Antibody Fv variants against a ParE-like toxin domain

The starting design is an antibody Fv that lies across helices, strands and loops of its target, a ParE-like toxin domain-containing protein from an unclassified Caudoviricetes virus. All structures and outcomes here are computed, not measured.

Target sequence: MEGFVEELIIGRGIEPQIAERATQALRVGVRRAVMASGGRWQQISVGYRHRILLKGDGKAHLLTHEQMNRYLSRRAGNCK

Starting design: VH: EVTLKESGPALVKPTQTLTLTCTFSGFSGSLSEETAGWIRQPPGKALEWLANILTIDIKEYNPSLKNRLTISKDTSKNQVVLTMTNMDPVDTATYYCAREKDDAFDVWGQGTMVTVSS VL: DIQMTQSPSSLSASVGDRVTITCLASEDILDILAWYQQKPGKAPKLLIYAADTLESGVPSRFSGSGSGTDYTLTISSLQPEDFATYYCQQSLSTTVTFGGGTKVEIK

This is the structural model for those sequences.
């Protein structure tokens, strides 16, 4: 199965109903490349304020948009 | 300036339930907007996280202790309360409450020593 | 659960030495790692959060680095007041985990 995910890791401070929606998004959501990773990582939107980060290791990380941006911003500053 | 103070019994007998209270002071907002946690440290040993309570009453527990722990907020008293059931001598530790910000505990109470013995 | 392995468990160094403490996570923690200093009889004090961001009021000789699973706390020039135990902590998921601690002794 292409894009198989073994585990959804729920980020801190995320409501249970958002976690339930993220499970649905993993199955049917649109996967988009993450530019800061050179396109190696993918993301899925979960409503306006949440994202799923996929790094290709079988783990999906449900994060707030703010948490995701903070992580990617720190990586971009160091990896250029 | 935010400060935290733990209160509770210094001595608890095996099988009893421990109740610890963390009182927040020195802040202008509401405790409902703060994230707080409890961490313990047995004498001479490492820090062990117990529980967090976040905004909108989201609660997170150490999985190995989840069946024994309950965390809650009393926003009218600016207090965060931890209850731990079925205490055992191995639970002897200093118990800290702490405020969490940016995924780290930036403000800590002074800690309260709890001894569990017959 | 994410395991945090901290090394060394203890070390001795002279004033002025560069000290390095390592923390290994069992899986990628997305830079969501903090470092604490604890002196005997006192509560821990936050030094660094988000792997490399210095908490306000912390001396610039302290720095954090690393990514993925490998993280490092560095004290560039050890001072007498840096005698303490240091802990790392991850909080990527709904479970928070601390490292086992590193006791730093000054000769």
């Amino acid at each position: 199965m292409e894009g198989f995910v073994e585990e959804l890791i729920i980020g801190r401070g995320i409501e249970p109903q958002i976690a339930e929606r993220a499970t649905q998004a993993l199955r049917v959501g649109v996967r988009r490349a993450v530019m800061a990773s050179g396109g190696r990582w993918q993301q899925i939107s979960v409503g306006y304020r949440h994202r799923i980060l996929l790094k290709g290791d079988g783990k999906a990380h449900l994060l707030t948009h703010e948490q995701m941006n903070r992580y990617l911003s720190r990586r971009a500053g160091n990896c250029k | 300036e935010v400060t935290l103070k733990e209160s509770g019994p210094a001595l608890v007998k095996p099988t009893q339930t421990l109740t610890l209270t963390c009182t927040f002071s020195g802040f202008s907002g509401s405790l409902s907007e703060e994230t707080a946690g409890w961490i313990r440290q047995p004498p001479g040993k490492a820090l062990e996280w117990l529980a967090n309570i976040l905004t909108i009453d989201i609660k997170e527990y150490n999985p190995s202790l989840k069946n024994r722990l309950t965390i809650s907020k009393d926003t009218s008293k600016n207090q965060v309360v931890l209850t731990m059931t079925n205490m055992d001598p191995v639970d002897t530790a200093t118990y800290y409450c702490a405020r969490e910000k940016d995924d780290a505990f930036d403000v800590w109470g002074q800690g309260t020593m709890v001894t569990v013995s017959s | 659960d994410i395991q945090m392995t901290q090394s060394p468990s203890s070390l001795s160094a002279s004033v002025g030495d560069r000290v390095t403490i390592t923390c290994l996570a069992s899986e990628d923690i997305l830079d969501i790692l903090a470092w604490y200093q604890q002196k005997p009889g006192k509560a821990p004090k936050l030094l660094i959060y988000a792997a490399d961001t210095l908490e306000s009021g912390v001396p610039s000789r302290f720095s954090g680095s690393g990514s993925g699973t490998d993280y490092t706390l560095t004290i560039s020039s050890l001072q007498p007041e840096d005698f303490a135990t240091y802990y790392c902590q991850q909080s990527l998921s709904t479970t928070v985990t601390f490292g086992g601690g590193t006791k730093v002794e000054i000769k």

Binder residues carry H: or L: for the heavy or light chain, and target residues have no prefix. Numbering runs sequentially along each chain and follows no antibody scheme.

The heavy chain covers the target loop from G11 to E15. H:I56 and H:I58 rest against E15, H:E60 and H:E100 form salt bridges with R12, and H:D103 pairs with the helical R70. In the light chain, L:S91 leans on R12, while L:L30 sits among L53, K55, H61, L63 and Y71. The acidic L:E27, L:D28 and L:D52 meet K59, K55 and R74, respectively. This design is the first incumbent, and each trial edits whichever design then leads.

Trial 1. The L:I32F variant is predicted to bind the target more tightly than the starting design. The isoleucine in CDR-L1 has no stable partner, whereas the phenylalanine lies against L63 and Q67, so the ring probably fills space left open between strand and helix. Nearby, L:L30 lets go of L53 and L63. H:D102 gains a backbone hydrogen bond to R70, and L:T94 settles against R12. The edit is carried forward.

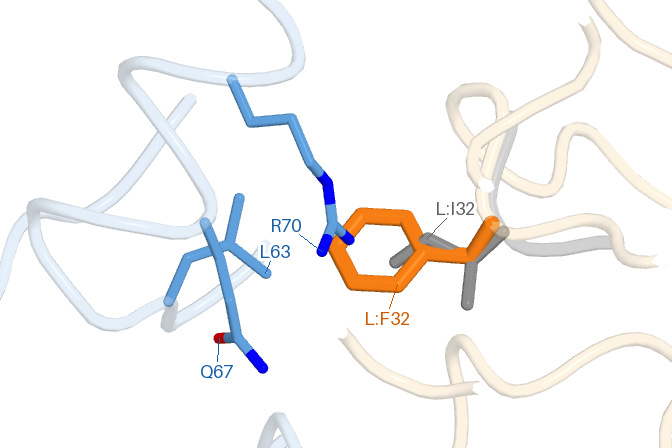
L:I32F beside L63, Q67 and R70, with the old side chain in gray, the new one in orange and target residues in blue. In every panel, a dashed line is a polar contact in that particular model; the description keeps to bonds found in a majority of the models.

Trial 2. Predicted engagement of the target wanes with L:S91E. The glutamate in CDR-L3 keeps the serine's contact with R12 and adds a salt bridge, which looks attractive. However, the H:D102 backbone bond to R70 and the L:T94 contact with R12 disappear. I suspect that accommodating the longer side chain costs more than the charge pair returns. The serine stays.

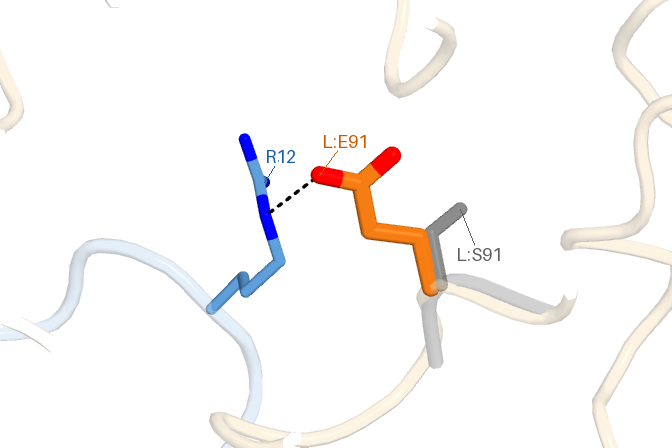
L:S91E beside target residue R12.

Trial 3. With L:S93T in place, the target is expected to be engaged better than by the incumbent. This CDR-L3 serine only grazes R12, and the threonine brushes I9, I10 and R12, while L:T94 loses its contact with R12. A branched side chain might steady the loop, but such light contacts do not really explain the gain. The incumbent is now L:I32F/L:S93T.

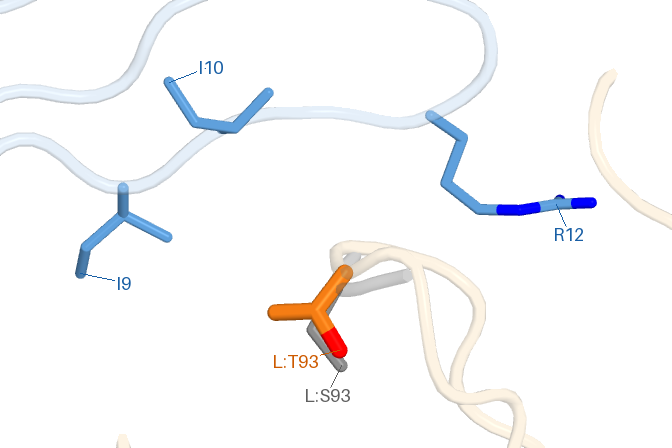
L:S93T with target residues I9, I10 and R12.

Trial 4. The modelled interaction with the target suffers with H:N52R. The CDR-H2 asparagine hardly reaches R12, but the arginine presses against it, bringing like charges together. A backbone hydrogen bond appears between L:L92 and R12, while H:E60 loses its salt bridge to R12 and H:D103 its hydrogen bond to Q67. Repulsion is the likeliest cause, and the edit is dropped.

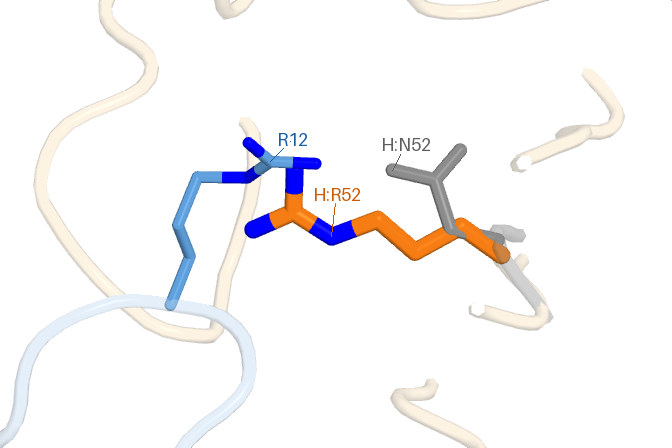
H:N52R beside target residue R12.

Trial 5. My read on L:L30P is a large loss in predicted affinity. In the incumbent, this CDR-L1 leucine nestles against K55, H61 and Y71. The proline variant cannot be placed reliably on the target, so there are no new contacts to inspect. Proline has less reach and restricts the backbone, and either could spoil the fit. The leucine stays.

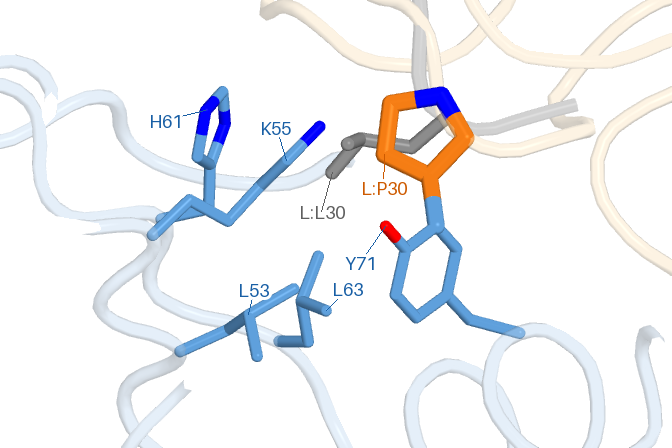
The L:L30P site with target residues L53, K55, H61, L63 and Y71.

Trial 6. H:D103I is predicted to make the Fv a far looser binder than the incumbent. This CDR-H3 aspartate forms salt bridges with R12 and R70 and a hydrogen bond with Q67, linking the target's loop to its helix. Isoleucine merely skims Q67, and L:L30 also slips off K55. A hydrocarbon side chain presumably leaves the arginines short of a countercharge they need. The incumbent stands.

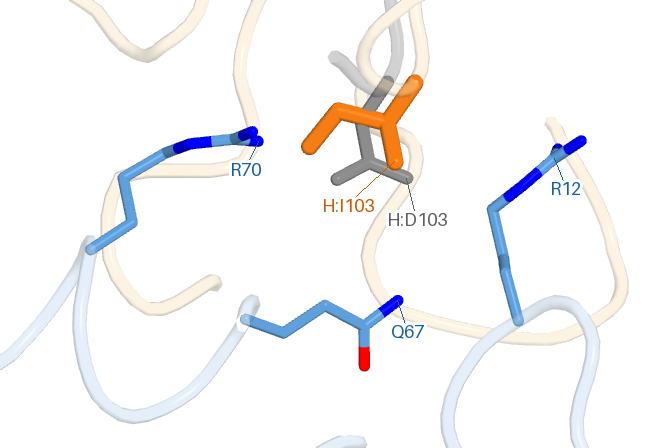
H:D103I with target residues R12, Q67 and R70.

Trial 7. The complex with the H:D102W variant is computed to be less tight than the incumbent's. The aspartate, also in CDR-H3, makes a backbone hydrogen bond to R70, whereas tryptophan has only a glancing contact there. Its neighbour H:D103 loses the bond to Q67 too. Since the original contact involves the backbone, I infer that the bulky indole shifts the loop. The aspartate is retained.

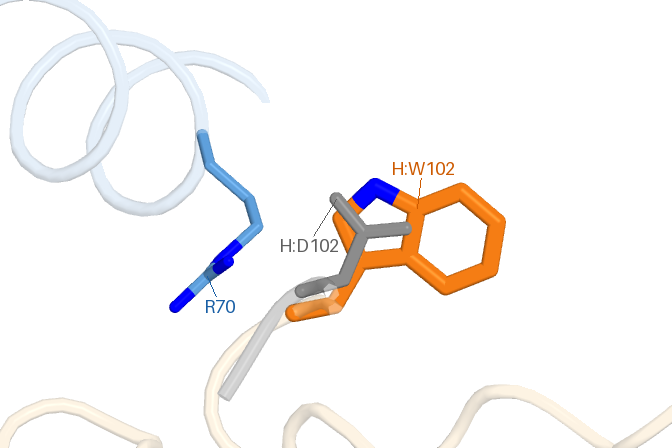
H:D102W beside target residue R70.

Trial 8. Modelled engagement of the target weakens with H:E100Q. This CDR-H3 edit keeps nearly the same shape but removes the charge, turning the salt bridge with R12 into a hydrogen bond. L:L92 gains a backbone bond to R12, and H:D103 parts from Q67. The comparison suggests that the negative charge itself matters here, beyond the ability to form hydrogen bonds. The glutamate stays.

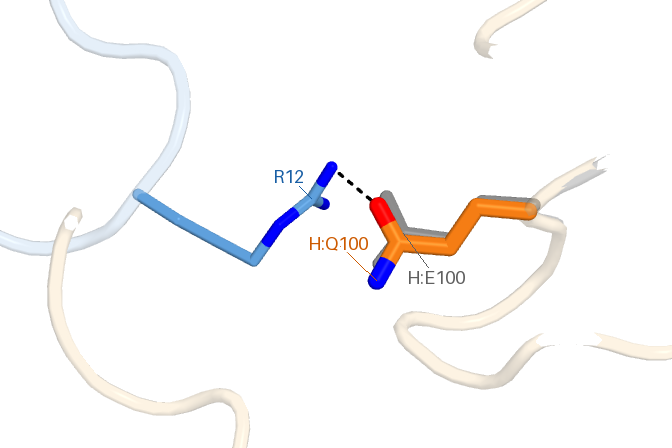
H:E100Q beside target residue R12.

Trial 9. With L:F32R in place, predicted engagement is far worse than the incumbent's. Arginine still lies against Q67 but gives up the ring's contact with L63, which L:L30 picks up. H:D103 again loses its bond to Q67. The edit probably pays both for removing a flat hydrophobic surface and for bringing positive charge close to R70. It is not kept.

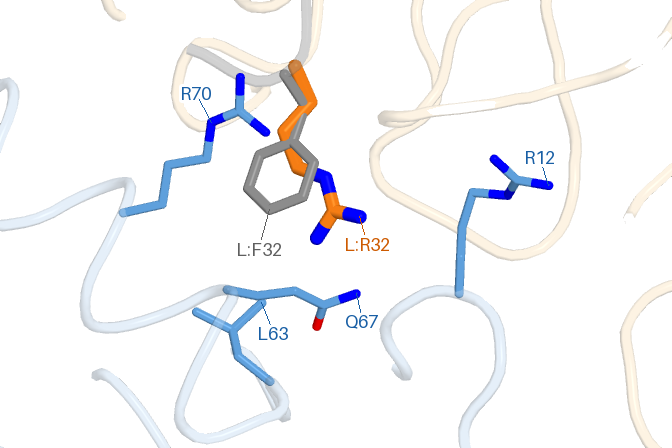
L:F32R with target residues R12, L63, Q67 and R70.

Trial 10. The computed interaction suffers badly with L:D31W. In the incumbent, this CDR-L1 aspartate rests against Y71 and R74 and forms salt bridges with R74 and R75. No trustworthy arrangement of the complex emerges with tryptophan. Losing the acid beside a basic stretch of helix is a plausible cause, though its effect cannot be separated from that of the added bulk. The incumbent is unchanged.

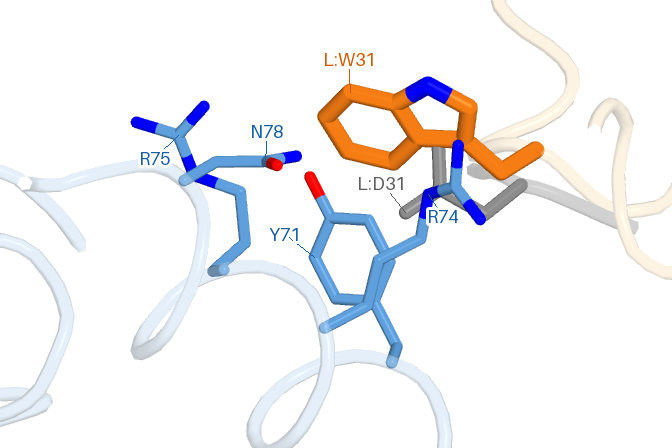
The L:D31W site with target residues Y71, R74, R75 and N78.

Trial 11. I read L:S91R as a large loss in expected affinity. Like the serine, the arginine contacts R12, but it also sets a positive charge beside it. The H:E60 salt bridge to R12 and the H:D103 bond to Q67 are lost. Since glutamate also fares worse than serine, this position seems to prefer a small side chain, with repulsion as an added penalty for arginine. The serine remains.

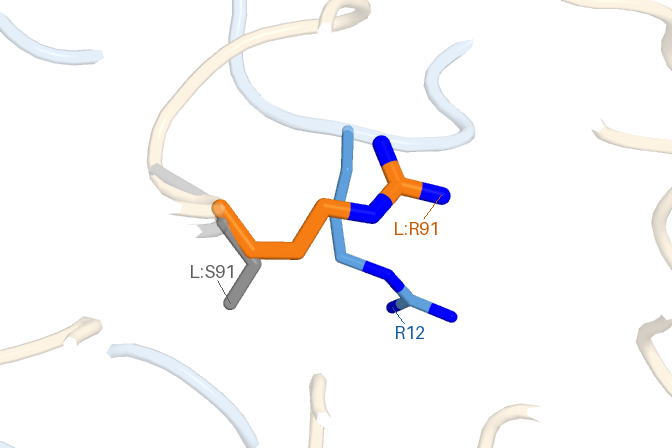
L:S91R beside target residue R12.

Trial 12. L:L30F is expected to give a much looser binder than the incumbent. The leucine's seat against K55, H61 and Y71 might seem to suit a ring, yet the variant has no dependable binding geometry. With no new contacts to go on, I can only infer that hydrophobicity is not enough and that the larger, stiffer side chain fits poorly. The edit is dropped.

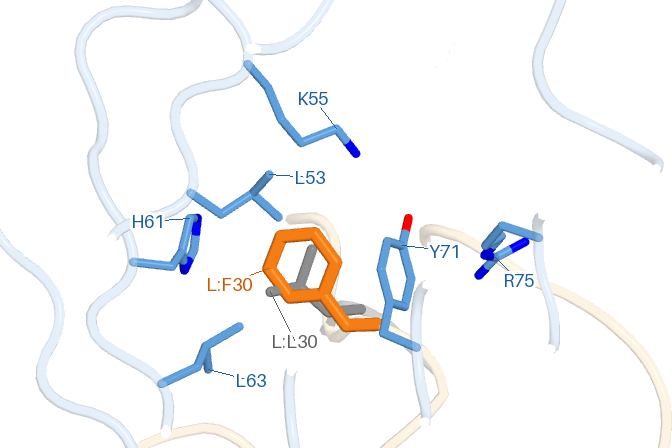
The L:L30F site with target residues L53, K55, H61, L63, Y71 and R75.

Trial 13. The L:D28K variant is predicted to bind less tightly than the incumbent. The CDR-L1 aspartate pairs with K55, whereas the lysine finds no lasting partner, and L:L30 loses touch with K55 as well. The acid may both attract K55 and hold it where the leucine can lean on it. The aspartate stays.

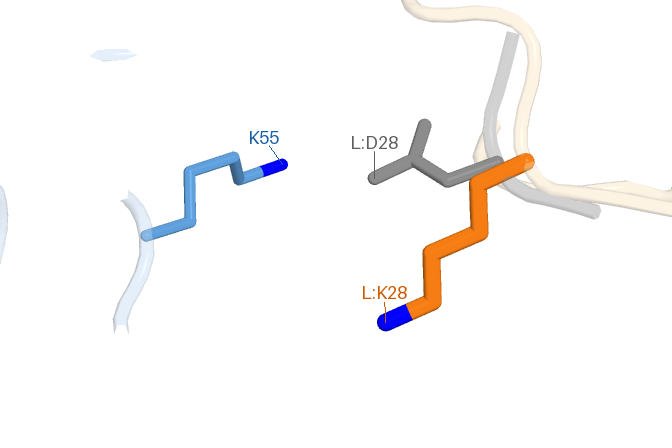
L:D28K beside target residue K55.

Trial 14. Computed engagement of the target falls sharply with L:L30G. Glycine removes the side chain that meets K55, H61 and Y71 and gives the backbone more freedom, and the resulting complex is too uncertain to interpret. Taken with proline and phenylalanine, this suggests a site that needs roughly leucine's size and shape. The incumbent stands.

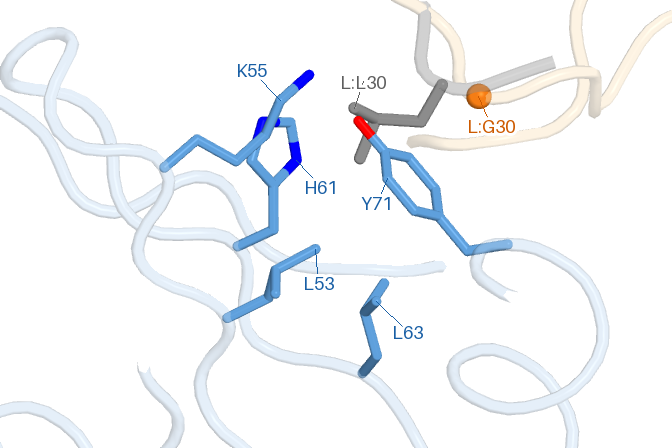
The L:L30G site with target residues L53, K55, H61, L63 and Y71.

Trial 15. With L:F32L in place, the target is predicted to be engaged less well than by the incumbent. Leucine loses the ring's contacts with L63 and Q67 and only brushes R70, while L:L30 trades K55 for L63. Much like the original isoleucine, it seems to lack the reach and flat face needed to span this gap. The phenylalanine is retained.

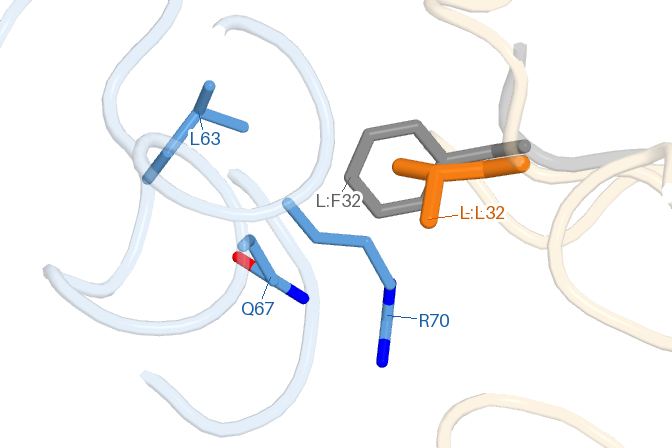
L:F32L with target residues L63, Q67 and R70.

Trial 16. The modelled interaction benefits from H:L54F. The CDR-H2 leucine scarcely reaches G13, whereas phenylalanine lies against R12 and G13. A ring is well suited to covering an arginine side chain and the exposed backbone of a glycine, which probably accounts for the gain. H:E60 stays in contact with R12 but no longer forms a salt bridge, so that pairing appears dispensable here. The edit joins the incumbent.

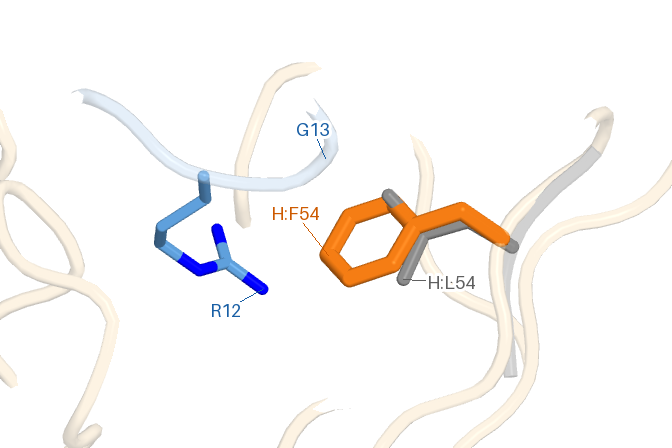
H:L54F with target residues R12 and G13.

Trial 17. My read on L:F32E is a loss in predicted affinity. Glutamate makes a salt bridge with R70 but abandons the ring's contacts with L63 and Q67. L:L30 moves onto L63 and H:D103 closes against R12, while H:D102 loses its backbone bond to R70 and L:D52 its packing against R74. An acid seems better tolerated here than arginine, yet the charge pair apparently cannot replace the aromatic fit. The edit is not kept.

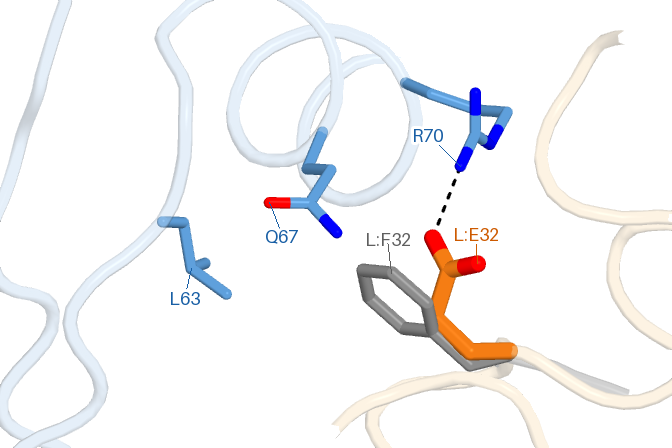
L:F32E with target residues L63, Q67 and R70.

The best design overall is H:L54F/L:I32F/L:S93T. It is predicted to bind far better than the start, and its interface is modelled with confidence.

Final design: VH: EVTLKESGPALVKPTQTLTLTCTFSGFSGSLSEETAGWIRQPPGKALEWLANIFTIDIKEYNPSLKNRLTISKDTSKNQVVLTMTNMDPVDTATYYCAREKDDAFDVWGQGTMVTVSS VL: DIQMTQSPSSLSASVGDRVTITCLASEDILDFLAWYQQKPGKAPKLLIYAADTLESGVPSRFSGSGSGTDYTLTISSLQPEDFATYYCQQSLTTTVTFGGGTKVEIK

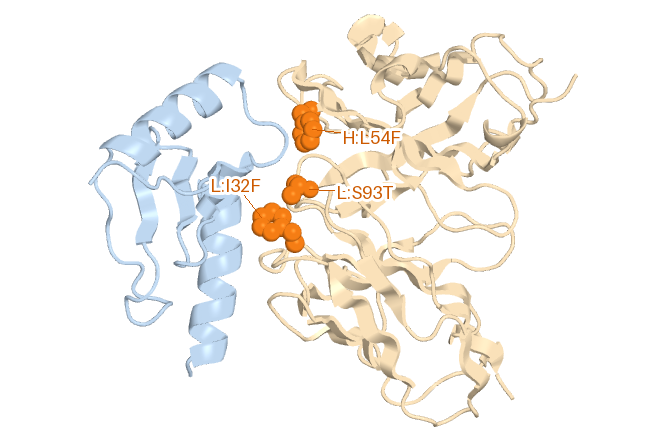
The whole final complex, with the target in pale blue, the binder in pale orange and the side chains of H:L54F/L:I32F/L:S93T as orange spheres.

The predictions favor a binder that meets this basic surface with well-placed acids: H:E100 at R12, H:D103 between R12 and R70, L:D31 at R74 and R75, and L:D28 at K55. Among these they favor closely fitted hydrophobic side chains, with leucine at L:30 against K55, H61 and Y71, phenylalanine at L:32 against L63 and Q67, and phenylalanine at H:54 over R12 and G13. Serine is the best of the residues tried at L:91, and threonine outranks serine at L:93 for reasons the contacts leave unclear.

They disfavor added positive charge wherever it is tried, at H:52, L:28, L:32 and L:91, along with tryptophan at L:31 or H:102 and proline, phenylalanine or glycine at L:30. Extra acid is not automatically helpful either, since glutamate at L:91 or L:32 gains a salt bridge and still lowers predicted binding. On this target, a charge pair appears worthwhile only when it leaves the surrounding fit intact.